Biochemist: The target is a helix-turn-helix DNA binding domain protein from Wilnyevirus billnye: MSEIQAMDPMAYRLLAIRRGLILKIDTGMELTRTATSLSVARRDGLTDKRTNRGALKDVNAFLETHGVPAAWSRTYPNG

The starting nanobody, numbered sequentially along its chain, is: DVQLQASGGGSVQAGGSLRLSCVASQNISSFAVMGWYRQVPGSQRERVALIGYKIAYLAGSVEGRFTISRDNAKNSIYLQMNNLKPEDSAVYYCRALSDSSYWGQGTQVTVSS

Computed backbone of the complex, before any changes:
């Protein structure tokens, strides 16, 4: 509840990218037809990793700076 | 353990500039996020600026006045602070985050009117 009230636009973008990475890891599907979540994270400078799992670690690190706990895929629940 | 050493603080008149440096004891390419926080006595540390591999975030109160940069060859990040105001006076801390969070010693910035 309090995280929603304090969340800035960057945090919302990071959460969306994170959801896409987790979806890709767990299902093989992408959130959108226009770009992969990995490519968006790399283009935005959030990660230099070439795997969804590596990118997810980096995005979680950014989210922790905004007070958002890490979240992981069902396939790799410890990262 | 990772050691972070912050430097470059000092006293300056309002409107002046300072450049803070933070040097890491290991290659900073291993940190997904680095940044600067500041603290006045009696308050919690506030986030000032973050930097990833390319993207930078600046708190609204310093946007347009401060710039954060990263130099992997020197294992350093920098905070260029322009048009300083008395409310920018604080102890500034650098931070590096990966699977753990590491903090540097503070460096004092004092801005007199």
């Amino acid at each position: 509840m309090s995280e929603i009230q304090a969340m800035d636009p960057m945090a919302y973008r990071l959460l969306a990218i994170r959801r896409g990475l987790i979806l890709k890891i767990d299902t093989g599907m992408e959130l959108t037809r226009t770009a992969t979540s990995l490519s968006v994270a790399r283009r935005d400078g959030l990660t230099d990793k070439r795997t969804n799992r590596g990118a997810l670690k980096d995005v979680n690190a950014f989210l922790e700076t905004h007070g958002v706990p890490a979240a992981w895929s069902r396939t790799y629940p410890n990262g | 353990d990772v050691q972070l050493q912050a430097s470059g603080g000092g006293s300056v008149q309002a409107g002046g500039s300072l450049r803070l440096s933070c040097v890491a004891s290991q290659n900073i390419s291993s940190f997904a996020v680095m940044g600067w926080y500041r603290q006045v006595p009696g308050s919690q540390r506030e986030r000032v600026a973050l930097i990833g591999y390319k993207i930078a975030y600046l708190a609204g109160s310093v946007e347009g006045r401060f710039t954060i940069s990263r130099d992997n060859a020197k294992n350093s990040i920098y905070l260029q602070m322009n048009n300083l105001k008395p409310e920018d006076s604080a102890v500034y801390y650098c931070r590096a985050l990966s699977d753990s969070s590491y903090w540097g010693q503070g460096t004092q910035v004092t801005v007199s009117s």

Structural biologist: Every structure and binding effect here is a computed prediction, not a measurement.

Biochemist: Where does I55Y, in the binder's CDR2, stand relative to the starting design?

Structural biologist: The start has no reliable pose, so I55 has no known contacts. The variant is predicted to be about level, and it finds no definite placement either. The start remains our reference.

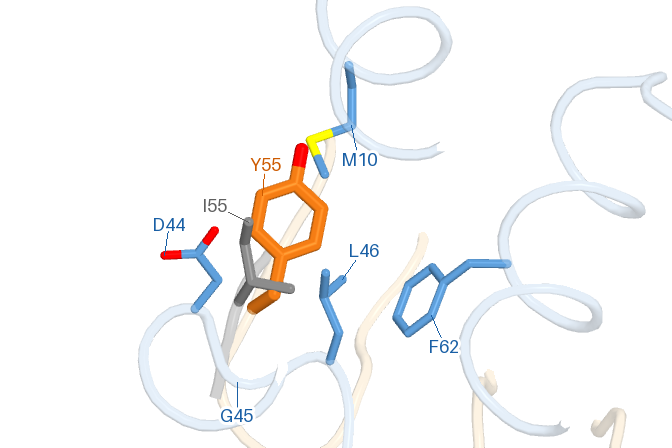
I55Y near target M10, L46 and F62, with the old side chain gray, the new one orange and target residues blue. Each close-up shows one of several predicted models, with close polar atoms joined by dashes; a bond that most other predictions lack is treated as absent in the text.

Biochemist: Would G52R/K54R, also in CDR2, hurt binding?

Structural biologist: Yes, it's predicted to hurt. With neither design convincingly docked, contacts can't say why.

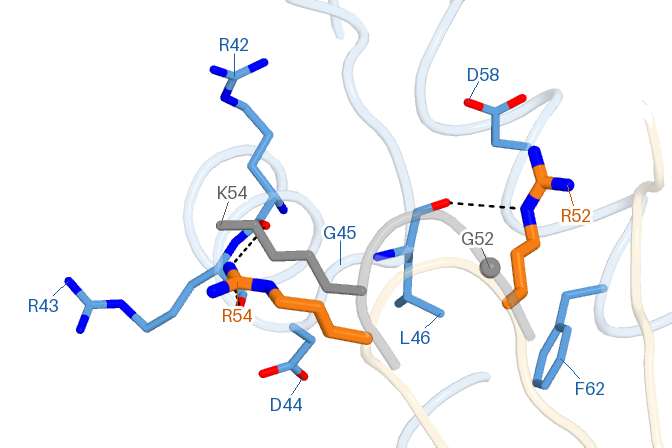
G52R/K54R near target R42, G45 and F62.

Biochemist: Could L50A/Y53F in CDR2, together with S98D in CDR3, give a tighter hold?

Structural biologist: No, the predicted hold stays similar, and the pose is still unresolved.

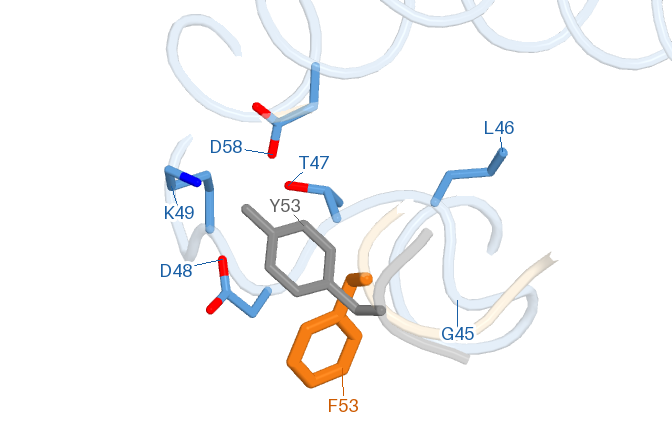
Y53F near target G45, T47 and D48.

Biochemist: Does I51R, in CDR2, reduce the hold?

Structural biologist: No, the computed hold is essentially unaffected. The binder still doesn't settle anywhere, so we keep the start.

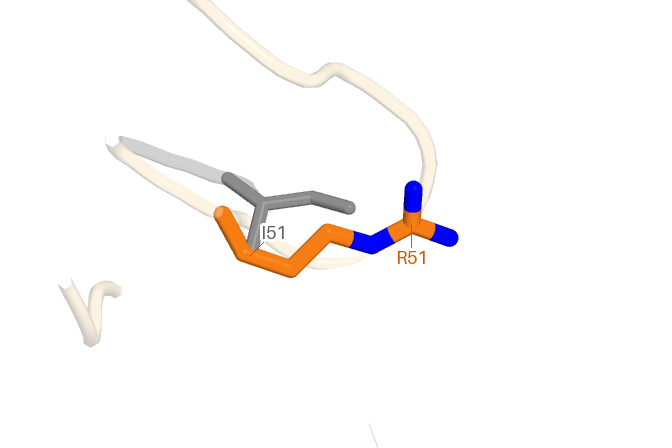
I51R, with no target residue close enough to draw.

Biochemist: What's the verdict on L50N/K54R/Y57W, three CDR2 positions with no established contacts?

Structural biologist: Favorable: far stronger predicted binding, and a credible pose. Binder N50 rests against target T65 and H66. Binder R54 hydrogen-bonds to the target backbone at R42 and R43, and pairs backbones with G45. Binder W57 hydrogen-bonds to target D8 and lies across M10, A11, L14, F62 and H66. Polar anchoring beside a largely hydrophobic patch may fix the orientation, though no one swap can take the credit. This becomes the reference.

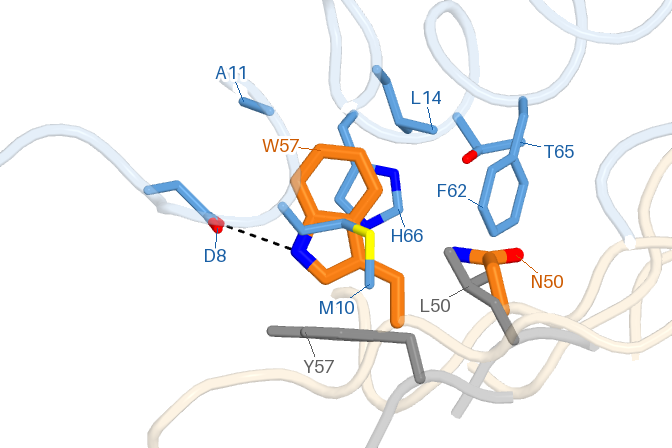
Y57W and L50N near target D8, M10, F62, T65 and H66.

Biochemist: Binder G52 only grazes target G45 and F62. Where does G52M stand?

Structural biologist: Far behind the reference in the predictions, with no dependable pose. There is probably little room for a side chain there.

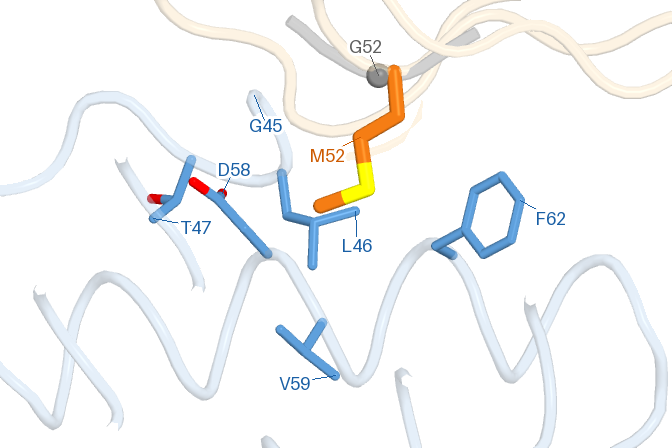
G52M near target G45, L46 and F62.

Biochemist: Binder Y53 pairs backbones with target G45 and leans on G45 and D48. Would Y53E hurt?

Structural biologist: Yes, it's predicted to hurt badly, and the pose dissolves. A carboxylate near target D48 and D58 would plausibly be repelled.

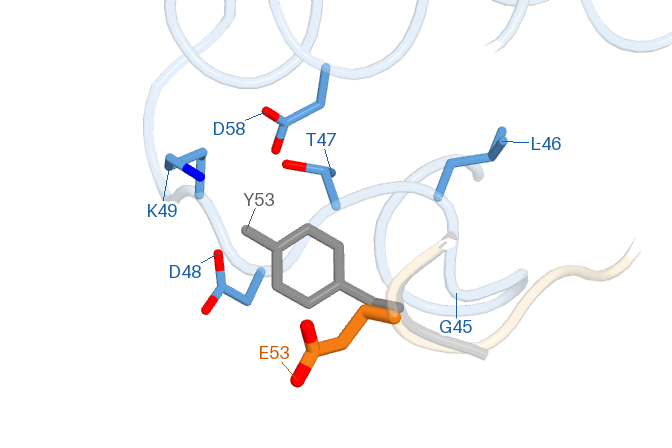
Y53E laid onto the reference pose, near target D48 and D58.

Biochemist: Could G52E/L97R tighten the hold? Binder G52 skims target G45 and F62, while L97, in CDR3, touches target A61.

Structural biologist: No, the predicted hold is much looser, with no clear docking. Crowding at 52 would fit the methionine result, but either swap could be responsible.

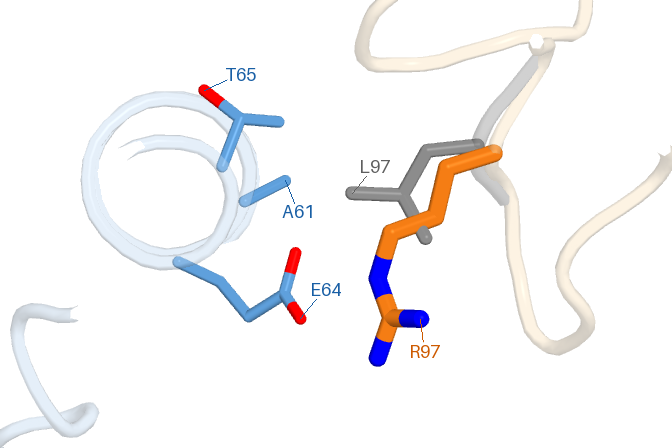
L97R laid onto the reference pose, near target A61, E64 and T65.

Biochemist: Does Y53A, removing the ring that lies against target G45 and D48, reduce the hold?

Structural biologist: No, the modelled hold becomes firmer. Binder A53 keeps the backbone bond to target G45 and touches T47. Binder R54 gives up its bond to target R43 but gains a salt bridge with D48. Binder I55 adds a backbone bond to target G45, and binder N50 a hydrogen bond to target T65. Losing the ring likely lets the loops fit closer and opens D48 to the arginine. We carry A53 forward.

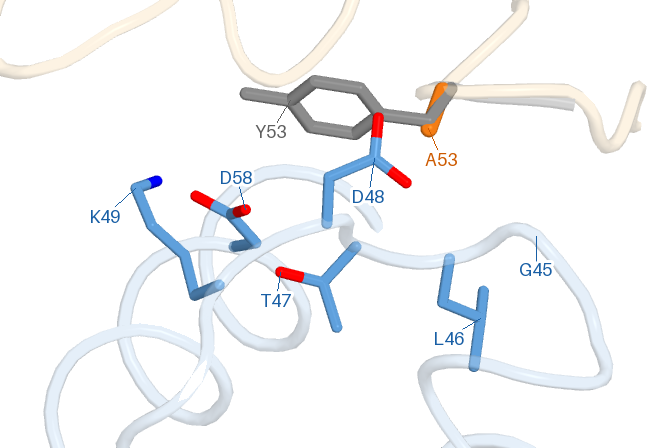
Y53A near target G45, T47 and D48.

Biochemist: What's the verdict on N50L/A53T/L97D? Binder N50 hydrogen-bonds to target T65, A53 meets target G45 and T47, and L97 sits against target A61 and E64.

Structural biologist: Unfavorable: much weaker predicted binding, and no trustworthy pose. Losing a polar group at 50, adding a branch at 53 or putting an acid beside target E64 could each contribute.

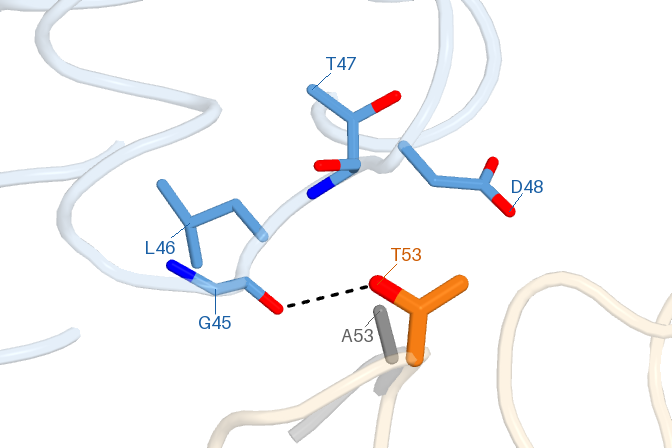
A53T near target G45, T47 and D48.

Biochemist: Binder W57 bonds to target D8 and covers M10, A11, L14, F62 and H66. Where does W57Y, restoring the original residue, stand?

Structural biologist: Ahead of the reference, by prediction, so it takes over. Tyrosine touches just target M10, F62 and H66. The binder's framework R47 gains a hydrogen bond to the backbone of target T65, while binder N50 loses its bond to that residue. The smaller ring may let the binder seat better. Evidently the tryptophan isn't needed to maintain the pose.

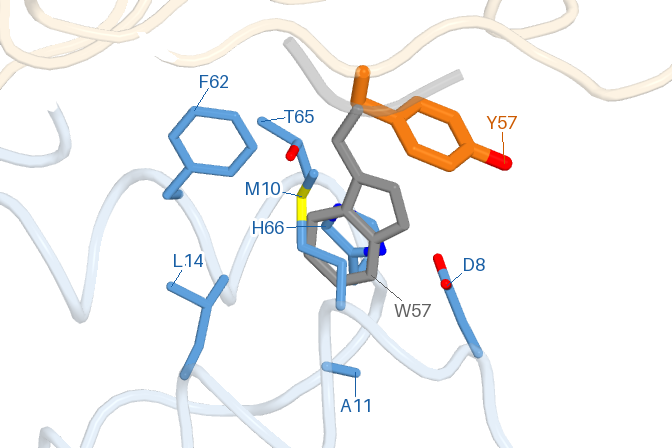
W57Y near target M10, F62 and H66.

Biochemist: Binder G52 still just brushes target G45 and F62. Would G52M hurt in this setting?

Structural biologist: Yes, it's predicted to hurt, though this time a pose survives. Methionine packs against target L46 and F62, and binder N50 and Y57 gain hydrogen bonds to target T65 and D8. But binder I55 loses target F62, N50 loses its packing on target T65, and binder R95 loses its salt bridge with target E64. The added bulk seems to shift its neighbors out of place.

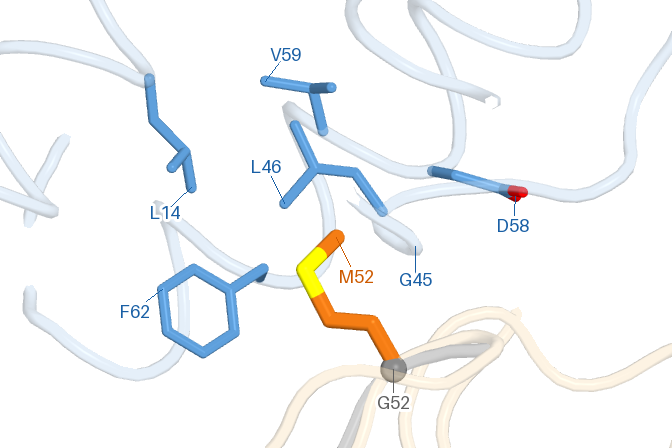
G52M near target G45, L46 and F62.

Biochemist: Could I55L/L97I tighten the hold? Binder I55 contacts target M10, G45, L46 and F62, and L97 contacts target A61 and E64.

Structural biologist: Yes, a tighter hold is predicted, making this the reference. L55 keeps the same partners and the backbone bond to target G45, while I97 only grazes target A61, E64 and T65. The contacts don't explain the gain. Leucine may fit the hydrophobic patch better, but the swaps aren't separated.

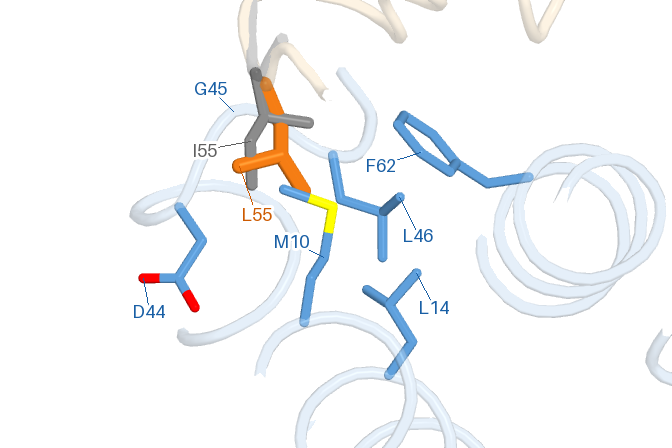
I55L near target M10, L46 and F62.

Biochemist: Binder N50 now lies against target F62 and T65. Does N50L alone reduce the hold?

Structural biologist: Yes, the computed hold is greatly reduced. Leucine touches the same two residues, so the contacts offer no explanation. Perhaps this spot beside target T65 suits a compact polar amide better than a hydrocarbon.

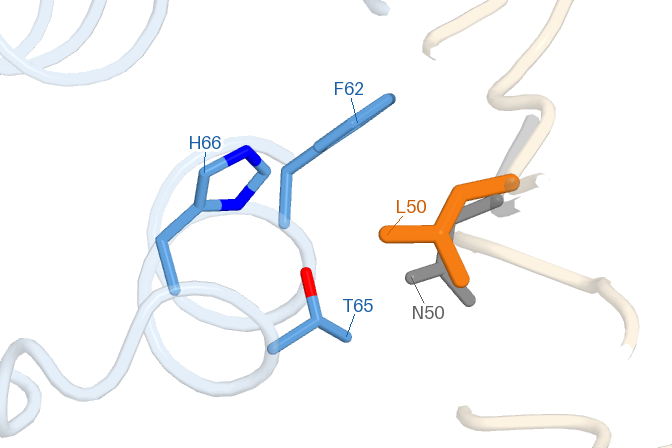
N50L near target F62, T65 and H66.

Biochemist: What's the verdict on L55I/I97A? Binder L55 sits on target M10, G45, L46 and F62, and I97 lightly touches target A61, E64 and T65.

Structural biologist: Unfavorable: far weaker binding is expected. I55 retains those partners, but A97 has no consistent contact. Binder R47 and N50 stop packing against target T65, which binder V33 picks up, and binder Y57 leaves target F62. Since earlier references tolerate I55, I suspect the loss of bulk at 97, though that isn't isolated.

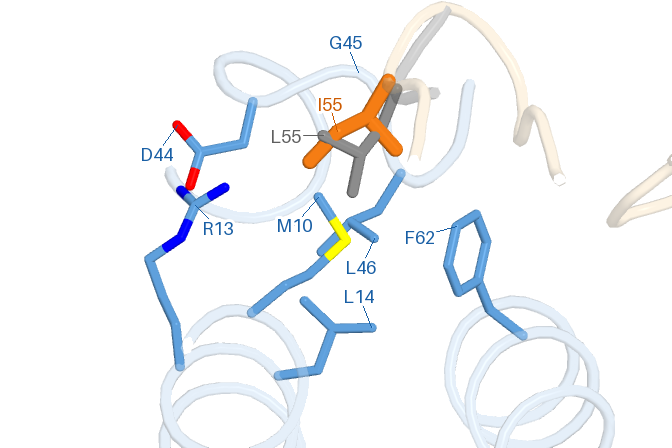
L55I near target M10, L46 and F62.

Biochemist: Binder R54 bonds to the target backbone at R42 and G45, packs against G45 and forms a salt bridge with D48. Where does R54T stand?

Structural biologist: Far behind the reference in predicted binding. Only the backbone bond to target G45 remains. Threonine presumably lacks the reach and charge to span target R42 and D48.

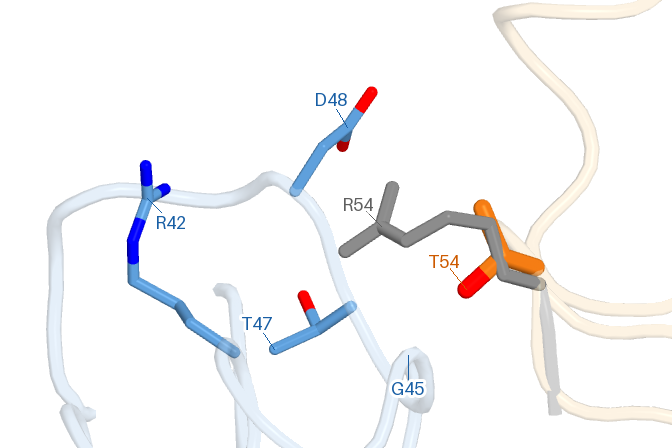
R54T near target R42, G45 and D48.

Biochemist: Would I51P/R54I/Y57W hurt? Binder I51 hardly touches target F62, R54 engages target R42, G45 and D48, and Y57 covers target M10, F62 and H66.

Structural biologist: Yes, it's predicted to hurt severely, leaving no reliable pose. Losing the arginine could suffice, judging by R54T, but proline may also distort CDR2, and tryptophan has already ranked below tyrosine.

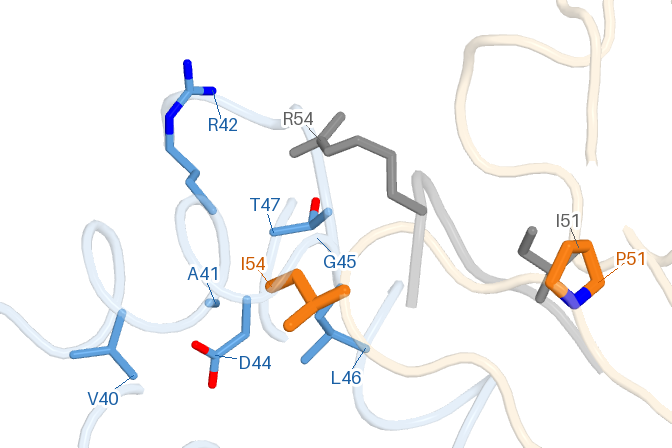
R54I and I51P laid onto the reference pose, near target R42, G45 and L46.

Biochemist: Which design is best overall?

Structural biologist: The one carrying L50N/Y53A/K54R/I55L/L97I, which has a confident modelled interface and is predicted to bind far better than the start: DVQLQASGGGSVQAGGSLRLSCVASQNISSFAVMGWYRQVPGSQRERVANIGARLAYLAGSVEGRFTISRDNAKNSIYLQMNNLKPEDSAVYYCRAISDSSYWGQGTQVTVSS

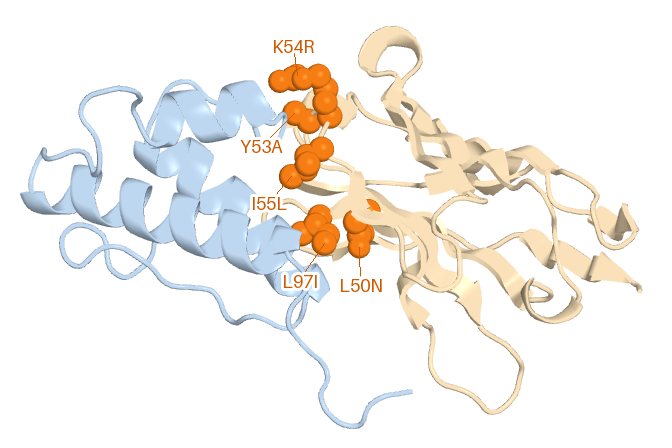
The final complex, with the target pale blue, the binder pale orange and side chains that differ from the start as orange spheres.

Biochemist: So what does this target want from a binder?

Structural biologist: The predictions favor a CDR2 that pairs its backbone, through residues 53 to 55, with the target loop at G45 and L46. That goes with glycine at 52, a small alanine at 53, and arginine at 54 reaching target D48 and the R42 backbone. The target's patch around M10 and F62 suits an aliphatic residue at 55, leucine in the best design, and tyrosine over tryptophan at 57. Beside target T65, asparagine is preferred to leucine at 50.

Around that core, binder R47 bonds to target T65 and H66, R95 pairs with target E64, A32 touches target D58, and V33 touches target A61 and F62, though none of these four is varied. Position 97 appears to want a sizeable hydrophobic residue, on evidence from combined swaps only. The predictions argue against bulk at 52, an acid at 53 and a short, uncharged residue at 54.